A nanobody against a type III secretion protein

One arginine stands out on this target, a type III secretion protein from Enterobacterales. It lies on a strand in the middle of the binding site, where the starting nanobody's CDR1 and CDR3 loops converged. None of these binders was made or assayed, so all structures and binding effects are predictions.

Target: MKLPDSLAALESVHVVKMRSDRLILDVAEQRAWCSCFPQGVCIAMDTGLTVSDVDWLQRVCLWFASVPTCVNDSLLVESERLFLLRLNRTTFSTQEWEASLSKQQDIADWLIRFGEKSGLLLHPHSGA

Starting nanobody: QVQLVESGGGLAQAGGSLRLSCAASGRTKDIYIMAWFRQPPGKEREFVAAGTIRGGITYYADSVKGRFTISRDNAKNTVYLQMNSLKPEDTAVYYCAADVGFGVYNSGEYDYWGQGTQVTVSS

Predicted starting complex, target first:
């Protein structure tokens, strides 16, 4: 599976590895994966946050529900790690891809800062 | 392309300790996570422990939690598995694995594997 040409043209985007159903990317040095569907392209960015606090997660979900510009974004918890998912159209131009990825990175940065300000950042060794 | 070389396997008594090492070479900058798996005699390969290169996030199988510790030497691109309070059921071939993606527990998601090192724990 290959990236859309308009996405691959961005200097900030590098394919690290091709998997059977996913591409592993670096987007401006942030590790991510990409899944392509007939109707869209999902980009999942690793926020670097781990989740063991249900109260913190509930507050983040409430914030997302209150922000109209995040309608194409969602959160995924996988292996106790928090990913920020964004659905994009396969037909995006290079300019549309750049704007979408920039917005997704802004949201990821906000999530990290929100976690730090709340004093609920997860330890790197959640089992230890 | 990444090469992994394990060392430190051998014989131990129950209750004893061993320390395994896994040295990574080649295009190590692409590695996101390194892990240890083991294959007990006559059984399928199973997850033991993993650590992310960034953030220092660690994962452990329930059967080894509290007894085994995964750690990393950033300067040497080397991952260690400190195995304490060894039990006969820890006897297995231990494999080092590395991945560029987000797999943790599933051996099929790791692209790079070492040759394996035998650990034998006598009762």
């Amino acid at each position: 599976m290959k990236l859309p040409d308009s996405l691959a043209a961005l200097e900030s985007v590098h394919v690290v590895k091709m998997r059977s159903d996913r591409l592993i990317l670096d987007v401006a040095e942030q590790r991510a994966w990409c899944s392509c569907f007939p109707q869209g392209v999902c980009i999942a960015m690793d926020t670097g946050l781990t989740v063991s606090d249900v109260d913190w997660l509930q507050r983040v979900c409430l914030w997302f529900a209150s922000v109209p510009t995040c309608v194409n974004d969602s959160l995924l918890v996988e292996s106790e790690r928090l990913f920020l998912l964004r659905l994009n159209r396969t037909t995006f131009s290079t300019q549309e891809w750049e704007a979408s990825l920039s917005k997704q990175q802004d949201i990821a940065d906000w999530l990290i800062r929100f976690g730090e300000k709340s004093g609920l950042l997860l330890h790197p060794h959640s089992g230890a | 392309q990444v090469q992994l070389v394990e060392s430190g396997g051998g014989l131990a008594q129950a209750g004893g300790s061993l320390r395994l090492s896994c040295a990574a070479s080649g295009r190590t900058k692409d590695i996101y996570i390194m892990a240890w798996f083991r294959q007990p005699p006559g059984k399928e390969r199973e997850f033991v422990a993993a650590g992310t290169i960034r953030g220092g996030i660690t994962y452990y199988a329930d059967s080894v939690k509290g007894r085994f510790t995964i750690s990393r030497d950033n300067a040497k691109n080397t991952v260690y598995l400190q195995m304490n309070s060894l039990k006969p059921e820890d006897t297995a071939v231990y494999y080092c694995a590395a991945d560029v993606g987000f797999g943790v527990y599933n051996s099929g998601e790791y692209d790079y594997w070492g040759q394996g090192t035998q650990v034998t724990v006598s009762s």

Numbering is sequential along each chain, with no antibody scheme, which makes that arginine R31. Edits always refer to the binder. Each step was built on and compared with the working design, the best so far.

1. Y105->S/E109->D, both in CDR3, left predicted affinity essentially unchanged. Y105 had only grazed target S79, and serine made no steady contact. The shorter acid at binder position 109 lost a backbone hydrogen bond to target R19. Neither original contact seemed essential, and the starting sequence remained the working design.

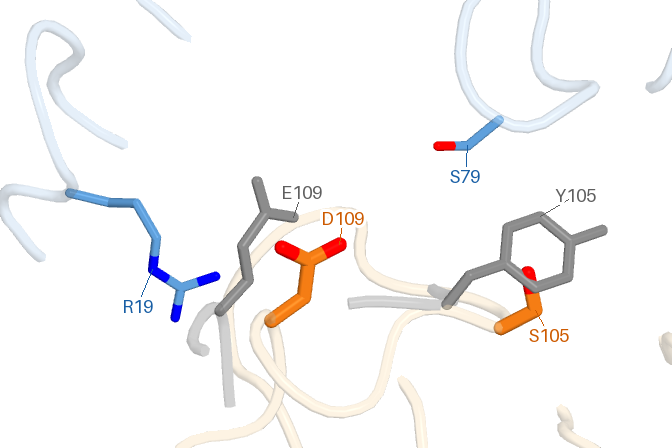
E109->D and Y105->S near target R19 and S79, with old side chains gray, new ones orange and target residues blue. Throughout, dashed lines are the polar contacts of just the one model drawn; a bond that most other predictions lack is treated as absent in the text.

2. Y59->E/V100->P/V104->P was predicted to weaken binding severely. In CDR2, Y59 had hydrogen-bonded to target R81 and the S79 backbone. In CDR3, V100 had lain against target V16 and K17, with a backbone hydrogen bond to R31, while V104 was peripheral. No reliable pose emerged. Prolines remove backbone NH groups and may have distorted CDR3, but the three effects could not be separated.

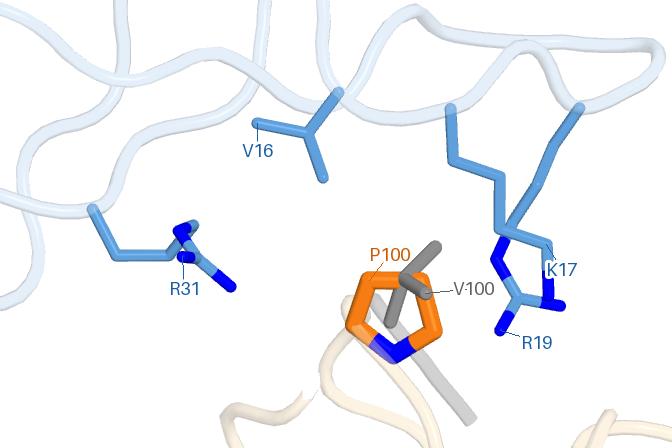
V100->P beside target V16, K17, R19 and R31.

3. With Y59->F alone, computed binding held about level, and the edit was not kept. The hydrogen bonds to target S79 and R81 disappeared, and the ring rested against R81 instead. The tyrosine hydroxyl was apparently dispensable.

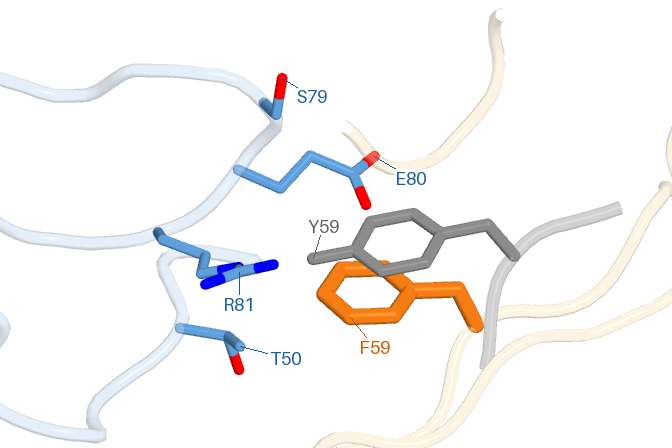
Y59->F with target T50, S79, E80 and R81.

4. Y32->K/D111->R was predicted to destabilize the complex greatly. Y32, in CDR1, had leaned on target R31 and hydrogen-bonded to D46, while D111, in CDR3, formed a salt bridge with target R19. The variant could not be placed with confidence. Both edits brought positive charge toward arginines, so repulsion was a plausible cause.

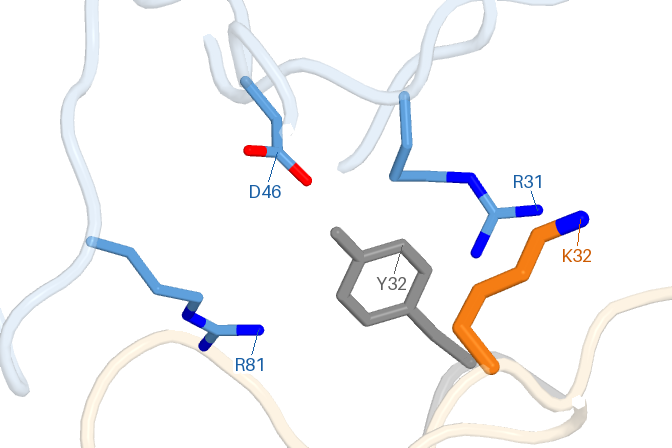
Y32->K overlaid on the earlier pose, with target R31, D46 and R81.

5. Predicted affinity decreased with Y32->F/Y59->I, and the pose became uncertain. Phenylalanine could not keep the hydrogen bond from position 32 to target D46, and isoleucine removed the ring beside target S79 and R81. Step 3 had shown that position 59 could spare its hydroxyl, which left the Y32 hydroxyl, the Y59 ring or both as suspects.

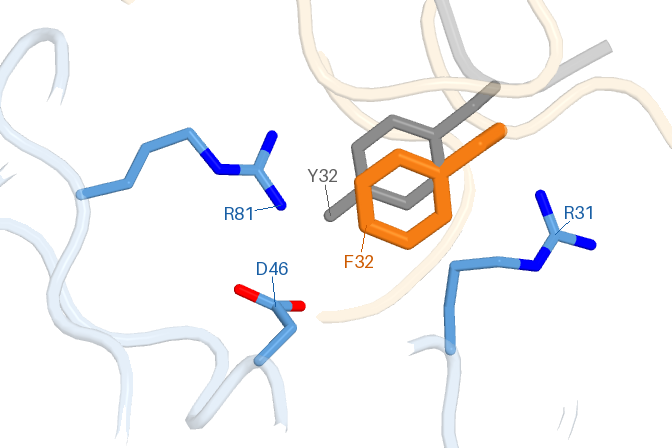
Y32->F beside target R31, D46 and R81.

6. G56->Y, in CDR2, made no real difference to computed binding and was set aside. Neither glycine nor tyrosine held a steady contact with the target, so the added bulk seemed to be accommodated without being used.

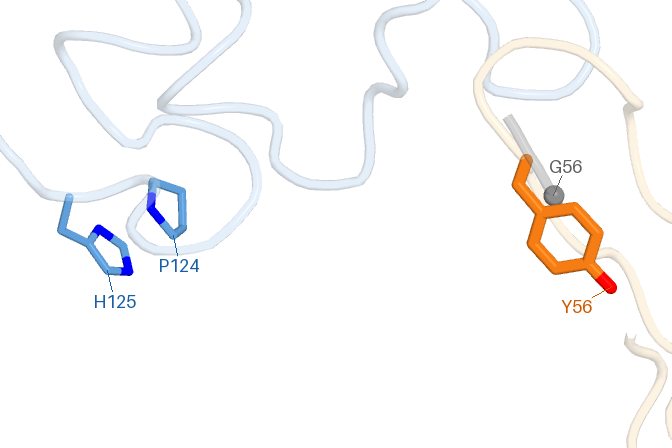
G56->Y with target P124 and H125.

7. F102->W was predicted to weaken binding. This CDR3 phenylalanine had nestled among target I24, R31, A32, W33, D46 and F83, with a backbone hydrogen bond to R81. Tryptophan yielded no dependable pose. Since it preserved aromatic character, the likely problem was the size or shape of the indole in this pocket.

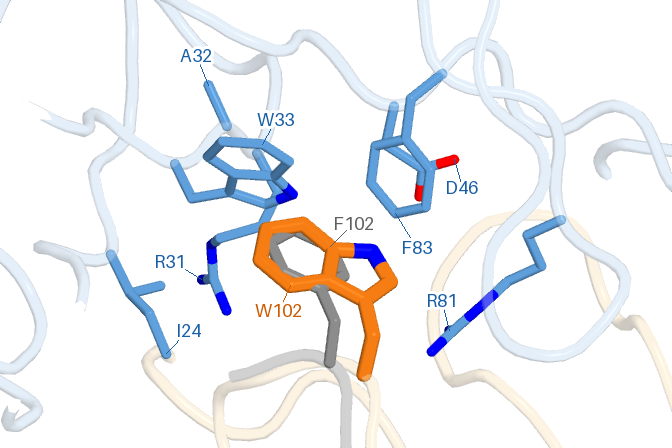
F102->W among target I24, R31, A32, W33, D46, R81 and F83.

8. Computed binding went down with Y32->E/D99->Y, and the binder's placement was unclear. Glutamate replaced the ring against target R31 and put an acid near target D46. In CDR3, tyrosine removed the charge behind D99's salt bridge to target R19. Either change could have been responsible.

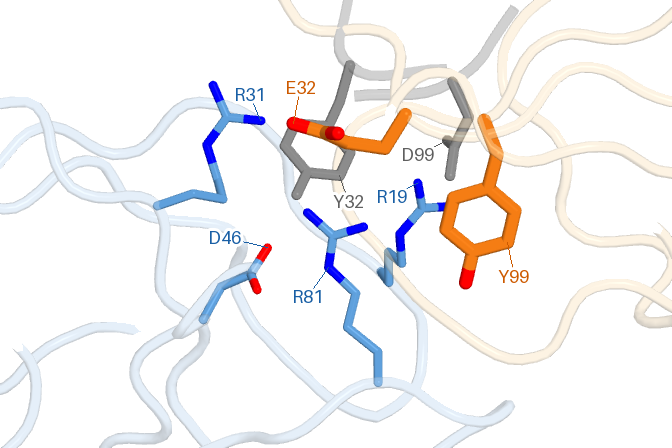
Y32->E and D99->Y with target R19, R31, D46 and R81.

9. F102->K caused a large decrease in predicted affinity, with no trustworthy pose. Burying a charge beside target I24, W33 and F83 would be costly, and nearby D46 apparently offered too little compensation. Lysine fared worse than tryptophan, consistent with a pocket that preferred a nonpolar occupant.

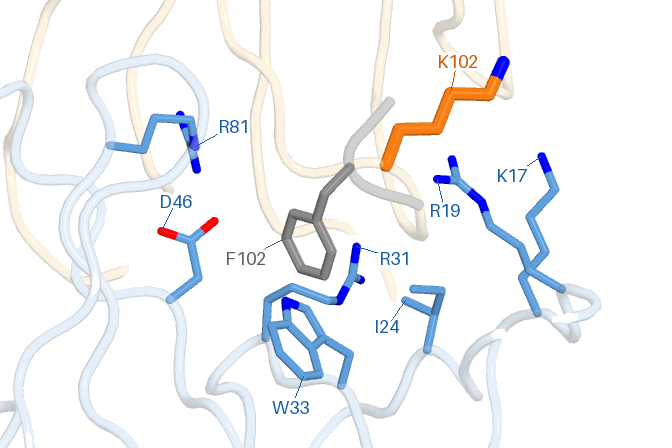
F102->K with target I24, R31, W33, D46 and R81.

10. D30->F/I57->R was predicted to destabilize the complex strongly. D30, in CDR1, had touched target V16 and made a backbone hydrogen bond to R31. I57, in CDR2, had sat against target T50 and R81. No convincing pose remained. An arginine facing R81 might have been repelled, though neither edit was tried alone.

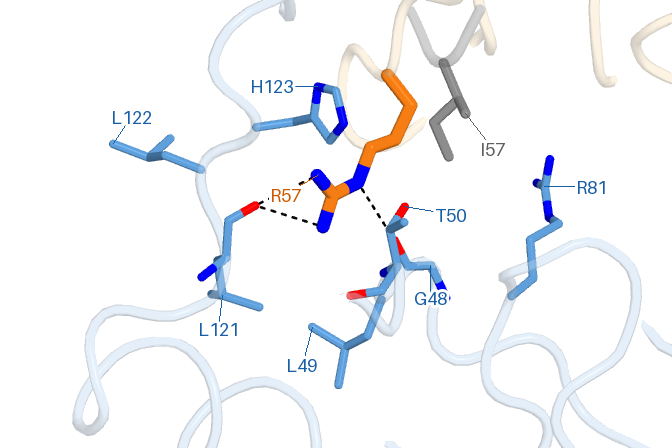
I57->R near target G48, L49, T50 and R81.

11. D30->S was roughly neutral for predicted affinity and was not adopted. Serine lost the contact with target V16 but preserved the backbone hydrogen bond to R31, suggesting that the carboxylate had contributed little.

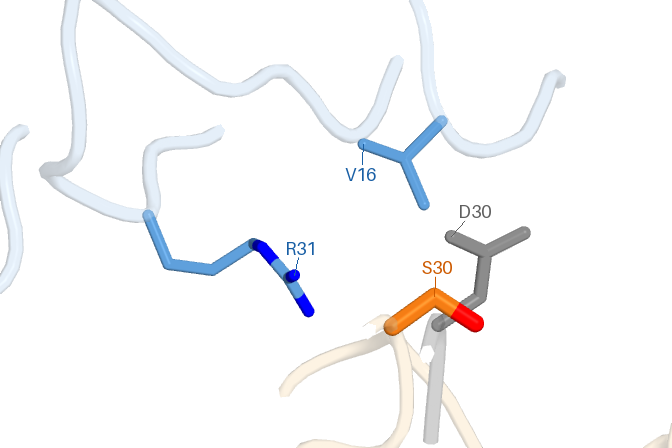
D30->S beside target V16 and R31.

12. With Y32->K/D111->Q, computed binding went down sharply and the pose was again unresolved. Glutamine would not repel target R19 as the arginine of step 4 might have, yet the loss was still large. That pointed to lysine beside target R31, the missing salt bridge at binder position 111, or both.

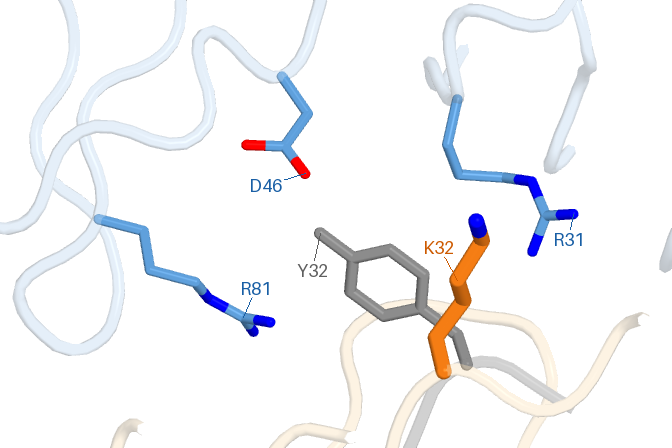
Y32->K with target R31, D46 and R81.

13. G56->S/D99->E/F102->W was predicted to weaken binding greatly, and gave no credible pose. Tryptophan in the pocket had already been unfavorable alone, but this loss was larger. The longer acid may have been poorly placed for target R19, or serine may have restricted CDR2; the contacts did not settle it.

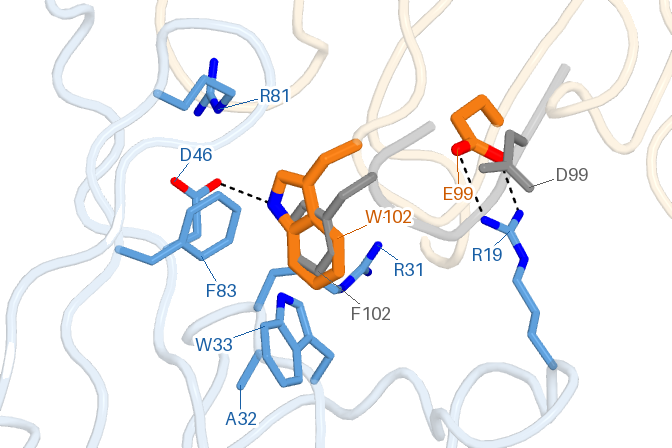
F102->W and D99->E with target R19, R31, W33, D46 and F83.

14. Predicted affinity increased substantially with I57->F, which entered the working design. Isoleucine had touched target T50 and R81, whereas the ring lay against G48 and R81. Glycine leaves backbone exposed, and a flat ring probably covered that loop better. Binder Y59 gained contact with target E80, and V104 with R81. The gain came despite lost hydrogen bonds from binder Y59 and F102 to R81, and from binder E109 to R19.

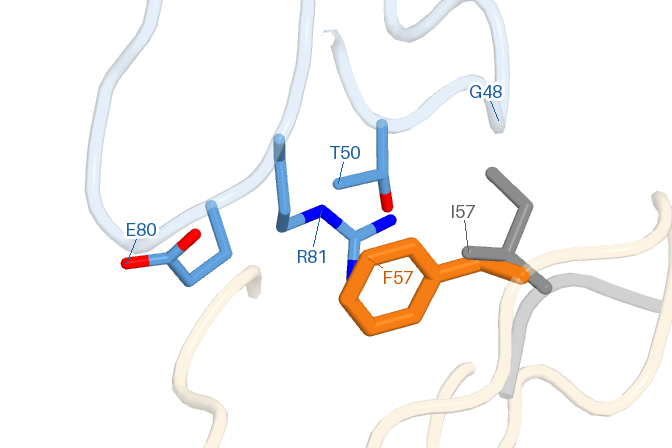
I57->F with target G48, T50, E80 and R81, the old binder overlaid on the new pose.

15. G55->R/D111->E was predicted to strengthen binding, and both edits were carried forward. G55, in CDR2, had made no steady contact, but arginine hydrogen-bonded to target Q30 and formed a salt bridge with D109 on a target helix. D111 had by then been pairing with target K17 and R19, and glutamate kept both. The pose shifted: binder D30 hydrogen-bonded to target H14 and no longer sat close to the like-charged D26, while F57 left target R81. The arginine's new reach was a plausible explanation, though it was not isolated.

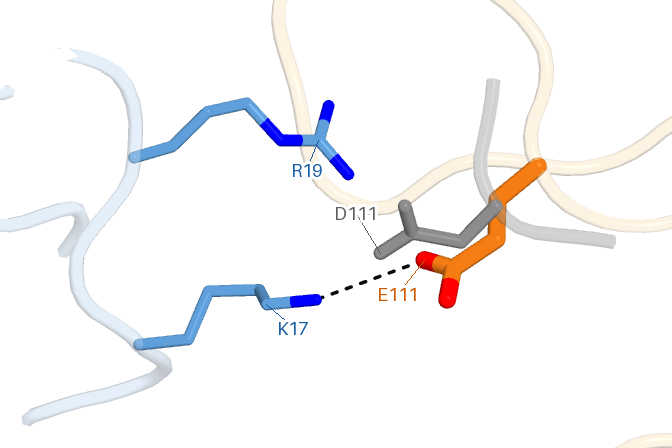
D111->E with target K17 and R19.

16. Y59->L/F102->L made computed binding go down steeply. Y59 had been hydrogen-bonding to the target's G48 backbone and R81, whereas leucine merely rested on E80. L102 still reached target W33 and F83 but lost R31, A32 and D46, suggesting an underfilled pocket. Binder D30 also lost its hydrogen bond to target H14. The two leucines' contributions could not be told apart.

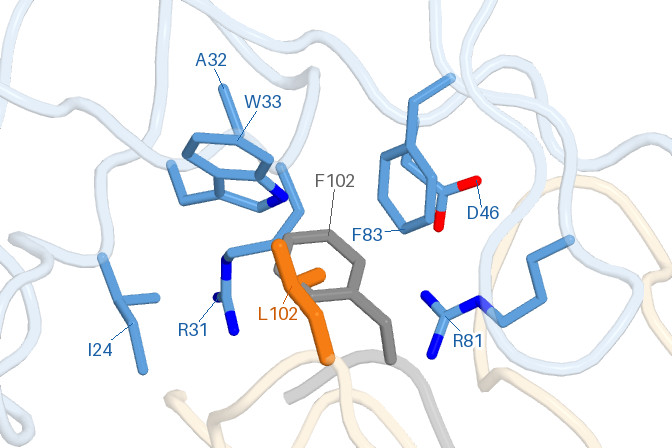
F102->L among target I24, R31, A32, W33, D46, R81 and F83.

17. D30->W/T52->I/R54->F was predicted to stabilize the complex, and all three edits were kept. W30 gave up the hydrogen bond to target H14 but spread over H14, V16 and D26, retaining the backbone bond to R31. In CDR2, I52 only brushed the target, as threonine had. R54 had formed salt bridges with target D26 and E29 while sitting close to the like-charged R31; F54 instead lay against target Q30, T47 and I112. Binder R55 also picked up I112, and F57 traded T47 and I112 for L49. Broader nonpolar contact may have outweighed the lost salt bridges, but no single edit could be credited.

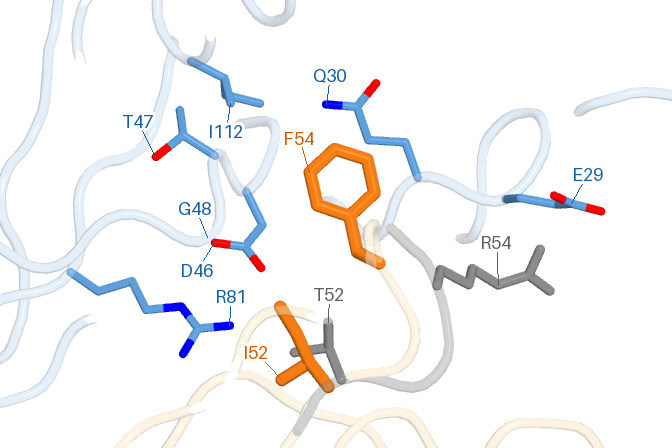
R54->F and T52->I with target E29, Q30, D46, T47, G48, R81 and I112.

The best design overall came from step 17 and carried D30->W/T52->I/R54->F/G55->R/I57->F/D111->E. Its interface was modelled with confidence, and its predicted affinity was far above that of the start.

Final nanobody: QVQLVESGGGLAQAGGSLRLSCAASGRTKWIYIMAWFRQPPGKEREFVAAGIIFRGFTYYADSVKGRFTISRDNAKNTVYLQMNSLKPEDTAVYYCAADVGFGVYNSGEYEYWGQGTQVTVSS

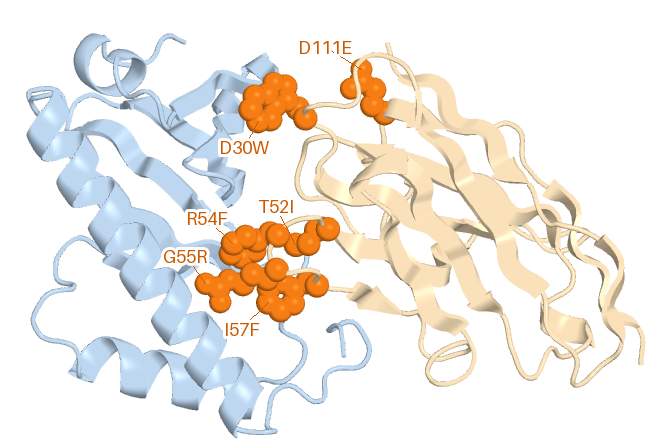
The whole final complex, with the target pale blue, the binder pale orange and side chains that differ from the start as orange spheres.

For this target, the predictions favored phenylalanine at binder position 102, in the pocket lined by target I24, W33 and F83; tryptophan and lysine were each unfavorable alone, and leucine fitted less fully. Around target R31, they favored keeping binder Y32, bonded to target D46, and the backbone hydrogen bonds from positions 30 and 100. Acids at binder positions 99 and 111 suited target R19 and K17, though that evidence came from combined edits.

The clearest predicted gain was phenylalanine at binder position 57, over the target's G48 loop, with tyrosine or phenylalanine acceptable at 59. Aromatics at binder positions 30 and 54 and an arginine at 55, reaching target D109, were favored as parts of combinations. The predictions argued against positive charge facing target R19, R31 or R81, prolines at binder positions 100 and 104, and giving up the ring at 59, although each was tried only alongside other changes.